# Substitutions in a minibinder against an immunity protein 43 domain

The target was an immunity protein 43 domain-containing protein from Cystobacterineae, possibly a single domain of it: MMYALSTDVSHAKENADIYDAHLIEFDGFMDVTFFAPDMGYQSQQGAPGVIEYYGNLEWIAGRDHLCTTSMGWLLLSRRMVRVLEEVGPFRHRLIPTVIYAERIKHLVYSGYPRRRTWHSVTDPALKNEDFVILQLLERTDCLDRERTLVKGVPFHQCGEEFLAQEDAEPLVLRPPPGGFPPVFSVPELLYYCYTEEARQACEQAGLKGLWWRPQP

The starting binder had 89 residues: VLIEVKKKGNKGTVNIYLPVDEDDEDDYELKRLVKAPANLKYAKFAILKNIDFLPKDIRRAIRKLLNEFKGESELERRVGNKKIYIIFR

The binder's third strand lay along target I18, Y19, E25 and T69. Its two helices covered a hydrophobic patch around target F155 and L190, beside the acidic E166 and D167. Structures and outcomes were all computed, with nothing measured in a laboratory.

Each mutant was compared with the parent sequence, the best design up to that point. Substitutions always refer to the binder.

## R59N + R60E

In helix 2, R59 formed a salt bridge with target E166, and R60 hydrogen-bonded to that residue's backbone. The mutant was expected to reduce affinity sharply. No reliable binding mode emerged, plausibly because positive charge had been removed, and negative charge added, beside an acidic patch.

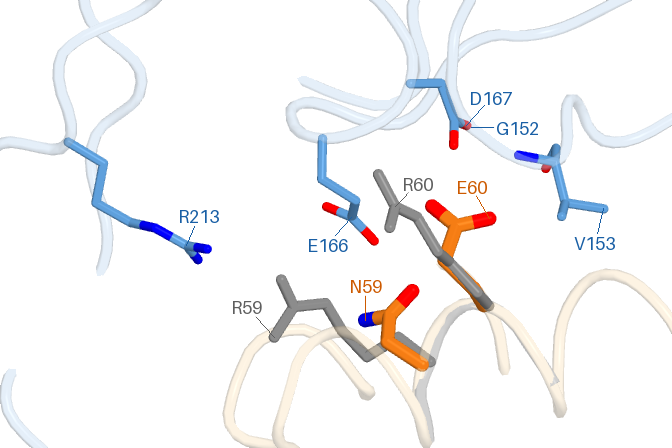
R59N + R60E laid onto the parent's pose near target E166, D167 and R213, with old side chains gray, new ones orange and target residues blue. Only one of the repeated predictions is pictured each time, with dashes for its possible hydrogen bonds; the text counts only contacts that most of the models share.

## V34M + F45L

V34, in strand 3, touched target I18 and Y19, while F45, in helix 1, contacted target F155, Q157, F162 and L190. The pair was predicted to be deleterious. The binder shifted, M34 met target M71, and L45 kept only target F155 and F162, suggesting that leucine filled the patch less well.

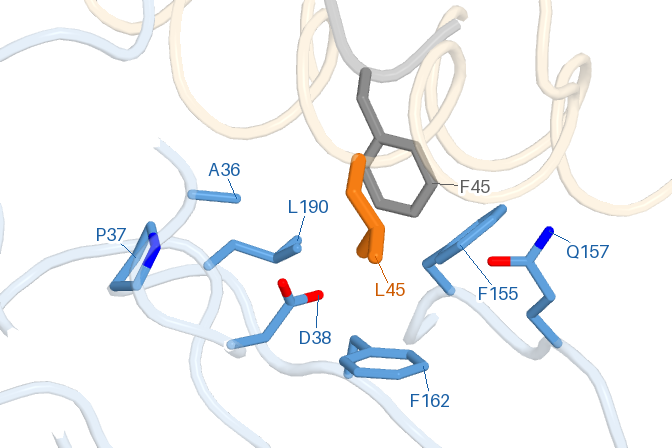
F45L near target F155, F162 and L190.

## K6A + F45M

K6, in strand 1, had no stable target contact, and F45 occupied the hydrophobic patch. The prediction was neutral. In a shifted pose, M45 retained target F155, F162 and L190, so a long, flexible side chain could apparently replace the ring.

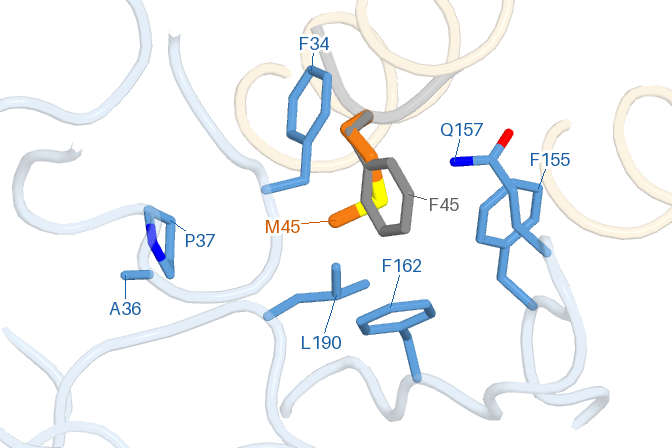
F45M near target F155, F162 and L190.

## K35H + L48A

K35, in strand 3, only grazed target Y19 and T69, while L48, in helix 1, rested against target F155. This mutant came out ahead in the prediction and became the parent sequence.

The binder repositioned. H35 lay against target L23 and F29, hydrogen-bonded to target E25 and paired backbones with target T69, while A48 still reached target F155. Histidine's compact, polar ring probably suited this mixed surface, although neither substitution was tested alone.

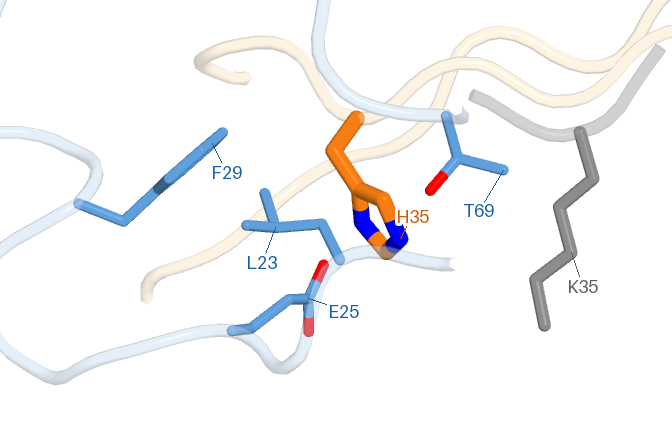
K35H near target L23, E25, F29 and T69, with the old binder laid onto the new pose.

## N39Q + L66F

Loop residue N39 brushed target M30, and L66, in helix 2, sat against target F155. The combination was predicted to be strongly deleterious. Q39 remained marginal, F66 hardly reached target F155, and K41 and K44 lost contacts with target Q157. The bulkier ring may have disturbed the seating of the helices.

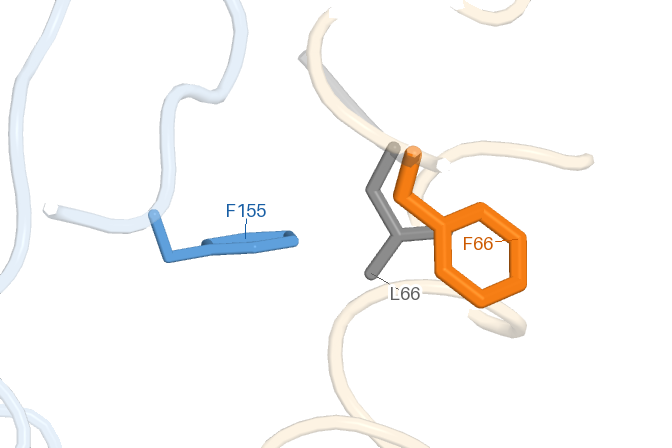
L66F beside target F155.

## P37I + K56Y

P37, in strand 3, contacted target F29 and M30, and K56, in helix 2, touched target E166. The mutant fell far behind in the prediction, with no dependable placement on the target. Losing proline's backbone constraint or lysine's charge could have been responsible.

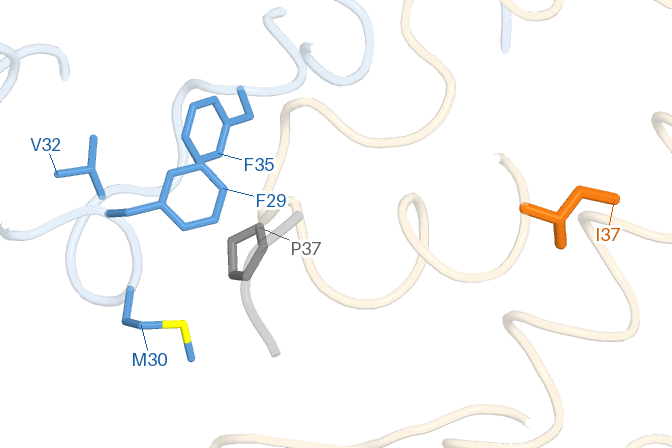
P37I laid onto the parent's pose near target F29 and M30.

## P37L + A48G

P37 lay against target F29 and M30, and A48 against target F155. A large reduction in affinity was expected, and the binding mode was again uncertain. Both proline replacements thus hinted at a need for rigidity, though glycine could also have destabilized helix 1.

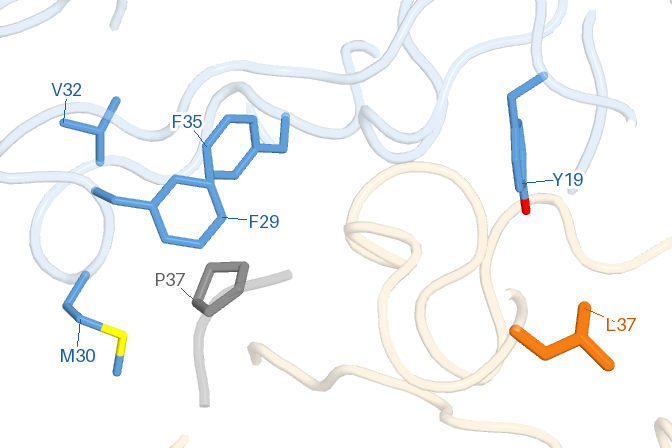
P37L laid onto the parent's pose near target F29 and M30.

## K11S + I87R

K11, in strand 2, touched target E25 and F26, whereas I87, in strand 5, made no lasting contact. The pair was predicted to be neutral. S11 only skimmed target E25 and F29, and R87 stayed clear, suggesting that the lysine contributed little.

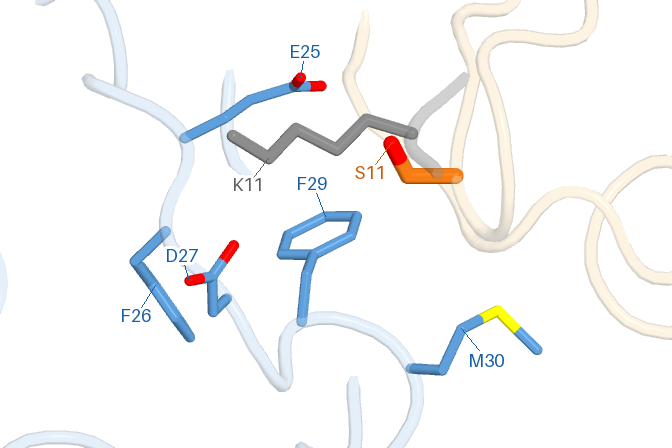
K11S near target E25, F26 and F29.

## K11I + G12S

K11 contacted target E25 and F26, and its neighbor G12 grazed target E25. The mutant finished level with the parent sequence in the prediction. I11 lay against target E25 and F29, while S12 made no stable contact. Positive charge again seemed dispensable at position 11.

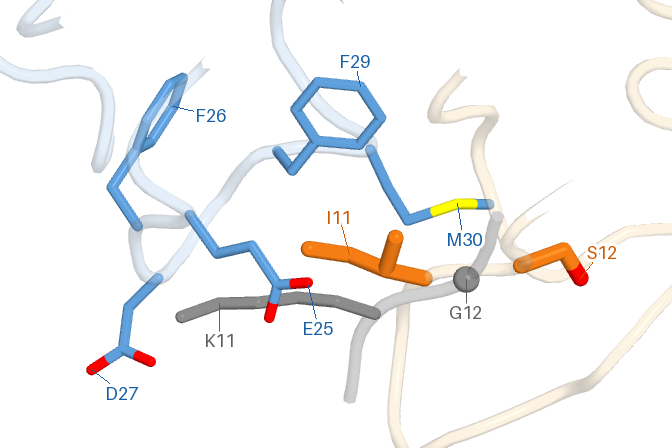
K11I + G12S near target E25, F26 and F29.

## L2F + R63K

L2, in strand 1, was not engaged. R63, in helix 2, lay against target F155 and formed salt bridges with target E166 and D167. The substitutions were expected to reduce affinity greatly. F2 remained unengaged, while K63 kept the salt bridges but exchanged target F155 for V153. Charge alone was apparently insufficient.

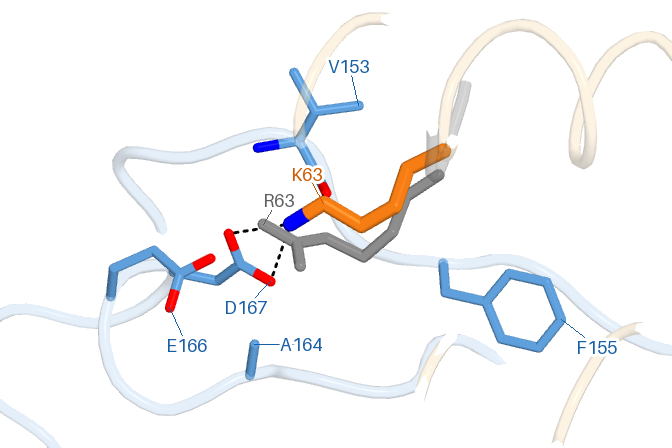
R63K near target V153, F155, E166 and D167.

## K41R + R63G

K41, in helix 1, touched target Q157 and made a backbone hydrogen bond to it, while R63 linked target F155 with the acidic pair. This mutant came out far behind in the prediction. The binder moved, R41 only brushed target D31 and Q157, and G63 made no lasting contact. Glycine removed both charge and packing, a likely contributor.

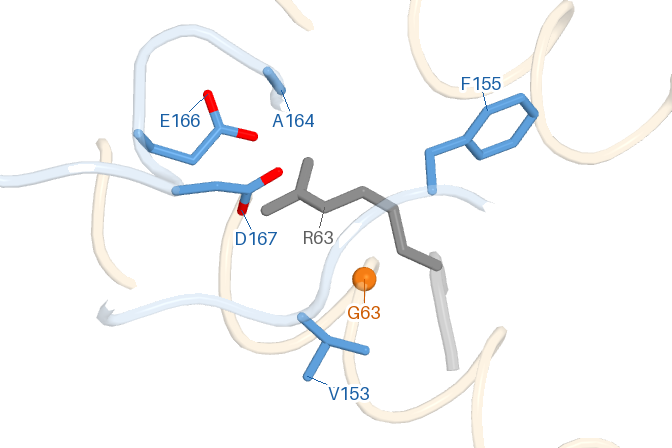
R63G near target F155, E166 and D167.

## D26F + R63F

Loop residue D26 grazed target Y112, and R63 engaged target F155, E166 and D167. The predicted effect was strongly deleterious. F26 had no stable contact, while F63 met target V153, F155, A164 and L190 but could not form salt bridges. The mutants at position 63 together suggested that arginine's combination of charge and flat packing surface mattered, although each carried another substitution.

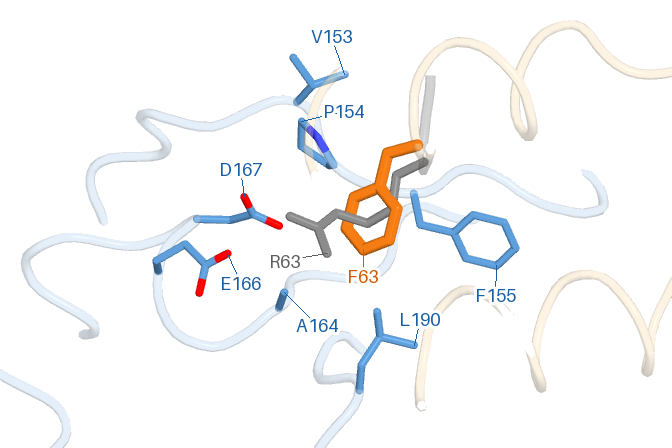
R63F near target V153, F155, A164 and L190.

## K11I + N15K

In strand 2, K11 touched target E25 and F26, while N15 had no steady partner. The pair was expected to enhance affinity and was carried forward into the parent sequence.

I11 contacted target E25, and K15 remained unengaged. However, the binder shifted so that L2 and Y17 lay against target R115 and E4 formed a salt bridge with it. Since K11I + G12S had been neutral, N15K may have helped indirectly, but its own contacts did not explain the gain.

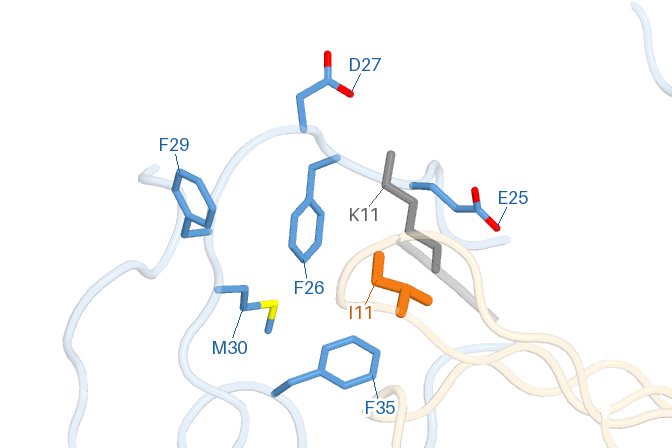
K11I near target E25 and F26.

## N10L + K49L

Loop residue N10 hydrogen-bonded to the backbone of target G28. K49, in helix 1, formed a salt bridge with target D38, hydrogen-bonded to the backbone of target L190, and touched target M71 and L190. Predicted affinity dropped steeply.

L10 met target M30 and L49 kept the nonpolar contacts, but the polar bonds disappeared, as did the newly gained contacts with target R115. Hydrophobic packing apparently could not compensate.

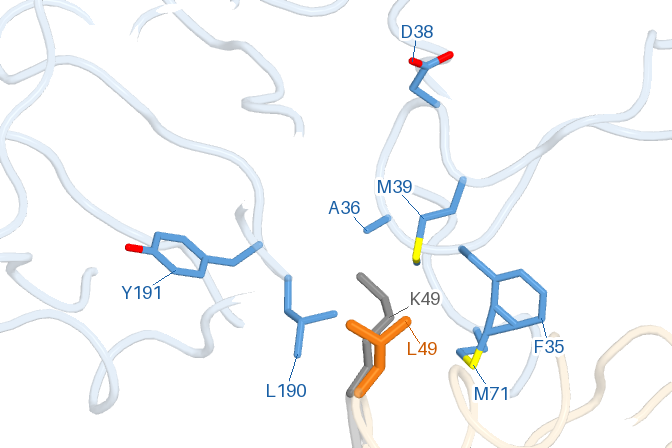
K49L near target D38, M71 and L190.

## Y17I + L66M

Y17, in strand 2, lay against target R115 and T117, and L66 against target F155. The mutant was predicted to be highly deleterious. M66 still reached target F155, but I17 lost contact, and in the shifted pose L2 and E4 left target R115. An aromatic face may have suited that arginine better than a short, branched chain.

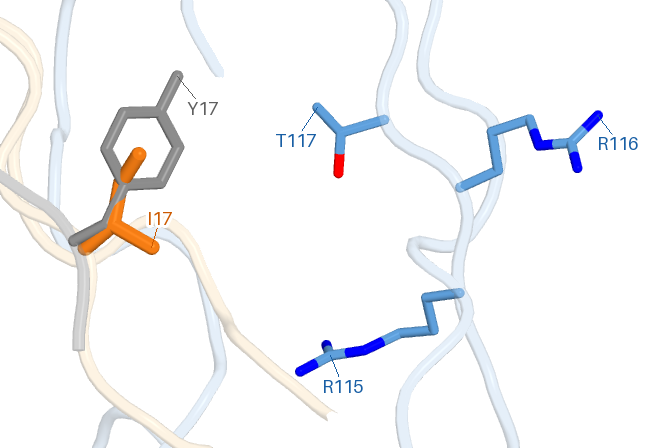
Y17I near target R115 and T117.

## Y17E + F45Y

Y17 contacted target R115 and T117, while F45 touched target M39, F155, Q157, F162 and L190. The pair came out behind in the prediction. The binder moved, and E17 found no partner despite its complementary charge. Y45 gained target M71 but lost target M39, F155 and Q157, perhaps because its hydroxyl fitted the patch poorly.

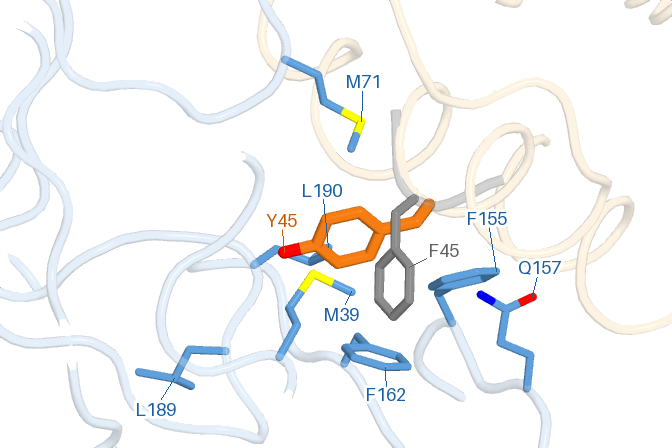
F45Y near target M71, F155, F162 and L190.

## Y28F + L30G

In strand 3, Y28 touched target P113 and R115 and paired backbones with target R114 and R116. L30 paired with target R116 and touched target T117. The substitutions were expected to reduce affinity substantially.

The binder shifted, F28 reached only target Y112, and G30 disengaged. Glycine, a poor strand former, may have loosened the pairing, although the loss of tyrosine's hydroxyl could also have contributed.

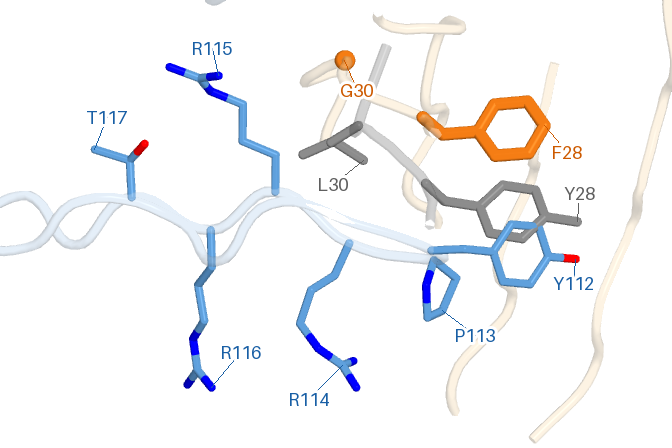
Y28F + L30G beside target Y112 through T117.

## The final design

The best design combined K35H + L48A with K11I + N15K. It came out far ahead of the start in the prediction, with a confidently modelled interface: VLIEVKKKGNIGTVKIYLPVDEDDEDDYELKRLVHAPANLKYAKFAIAKNIDFLPKDIRRAIRKLLNEFKGESELERRVGNKKIYIIFR

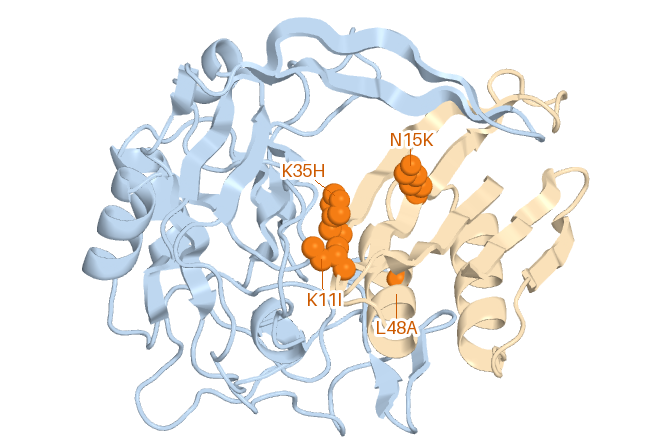
The final complex, with the target pale blue, the binder pale orange and side chains differing from the start as orange spheres.

## What the predictions favored

Because substitutions came in pairs, these preferences remain inferences. At the hydrophobic patch around target F155, the predictions favored phenylalanine at binder position 45, with methionine tolerated, and leucine at 66, while alanine sufficed at 48. Nearby acids called for positive binder side chains: R59 and especially R63 at target E166 and D167, and K49 at target D38.

Along the binder's strands, the predictions favored H35 against target L23, E25 and T69, a rigid P37, and Y17, Y28 and L30 against the target strand around R115. Binder position 11 tolerated varied chemistry. The changes to avoid were adding negative charge near target E166, trading polar anchors for purely hydrophobic groups, and placing glycine in the binder's contacting strands or helices.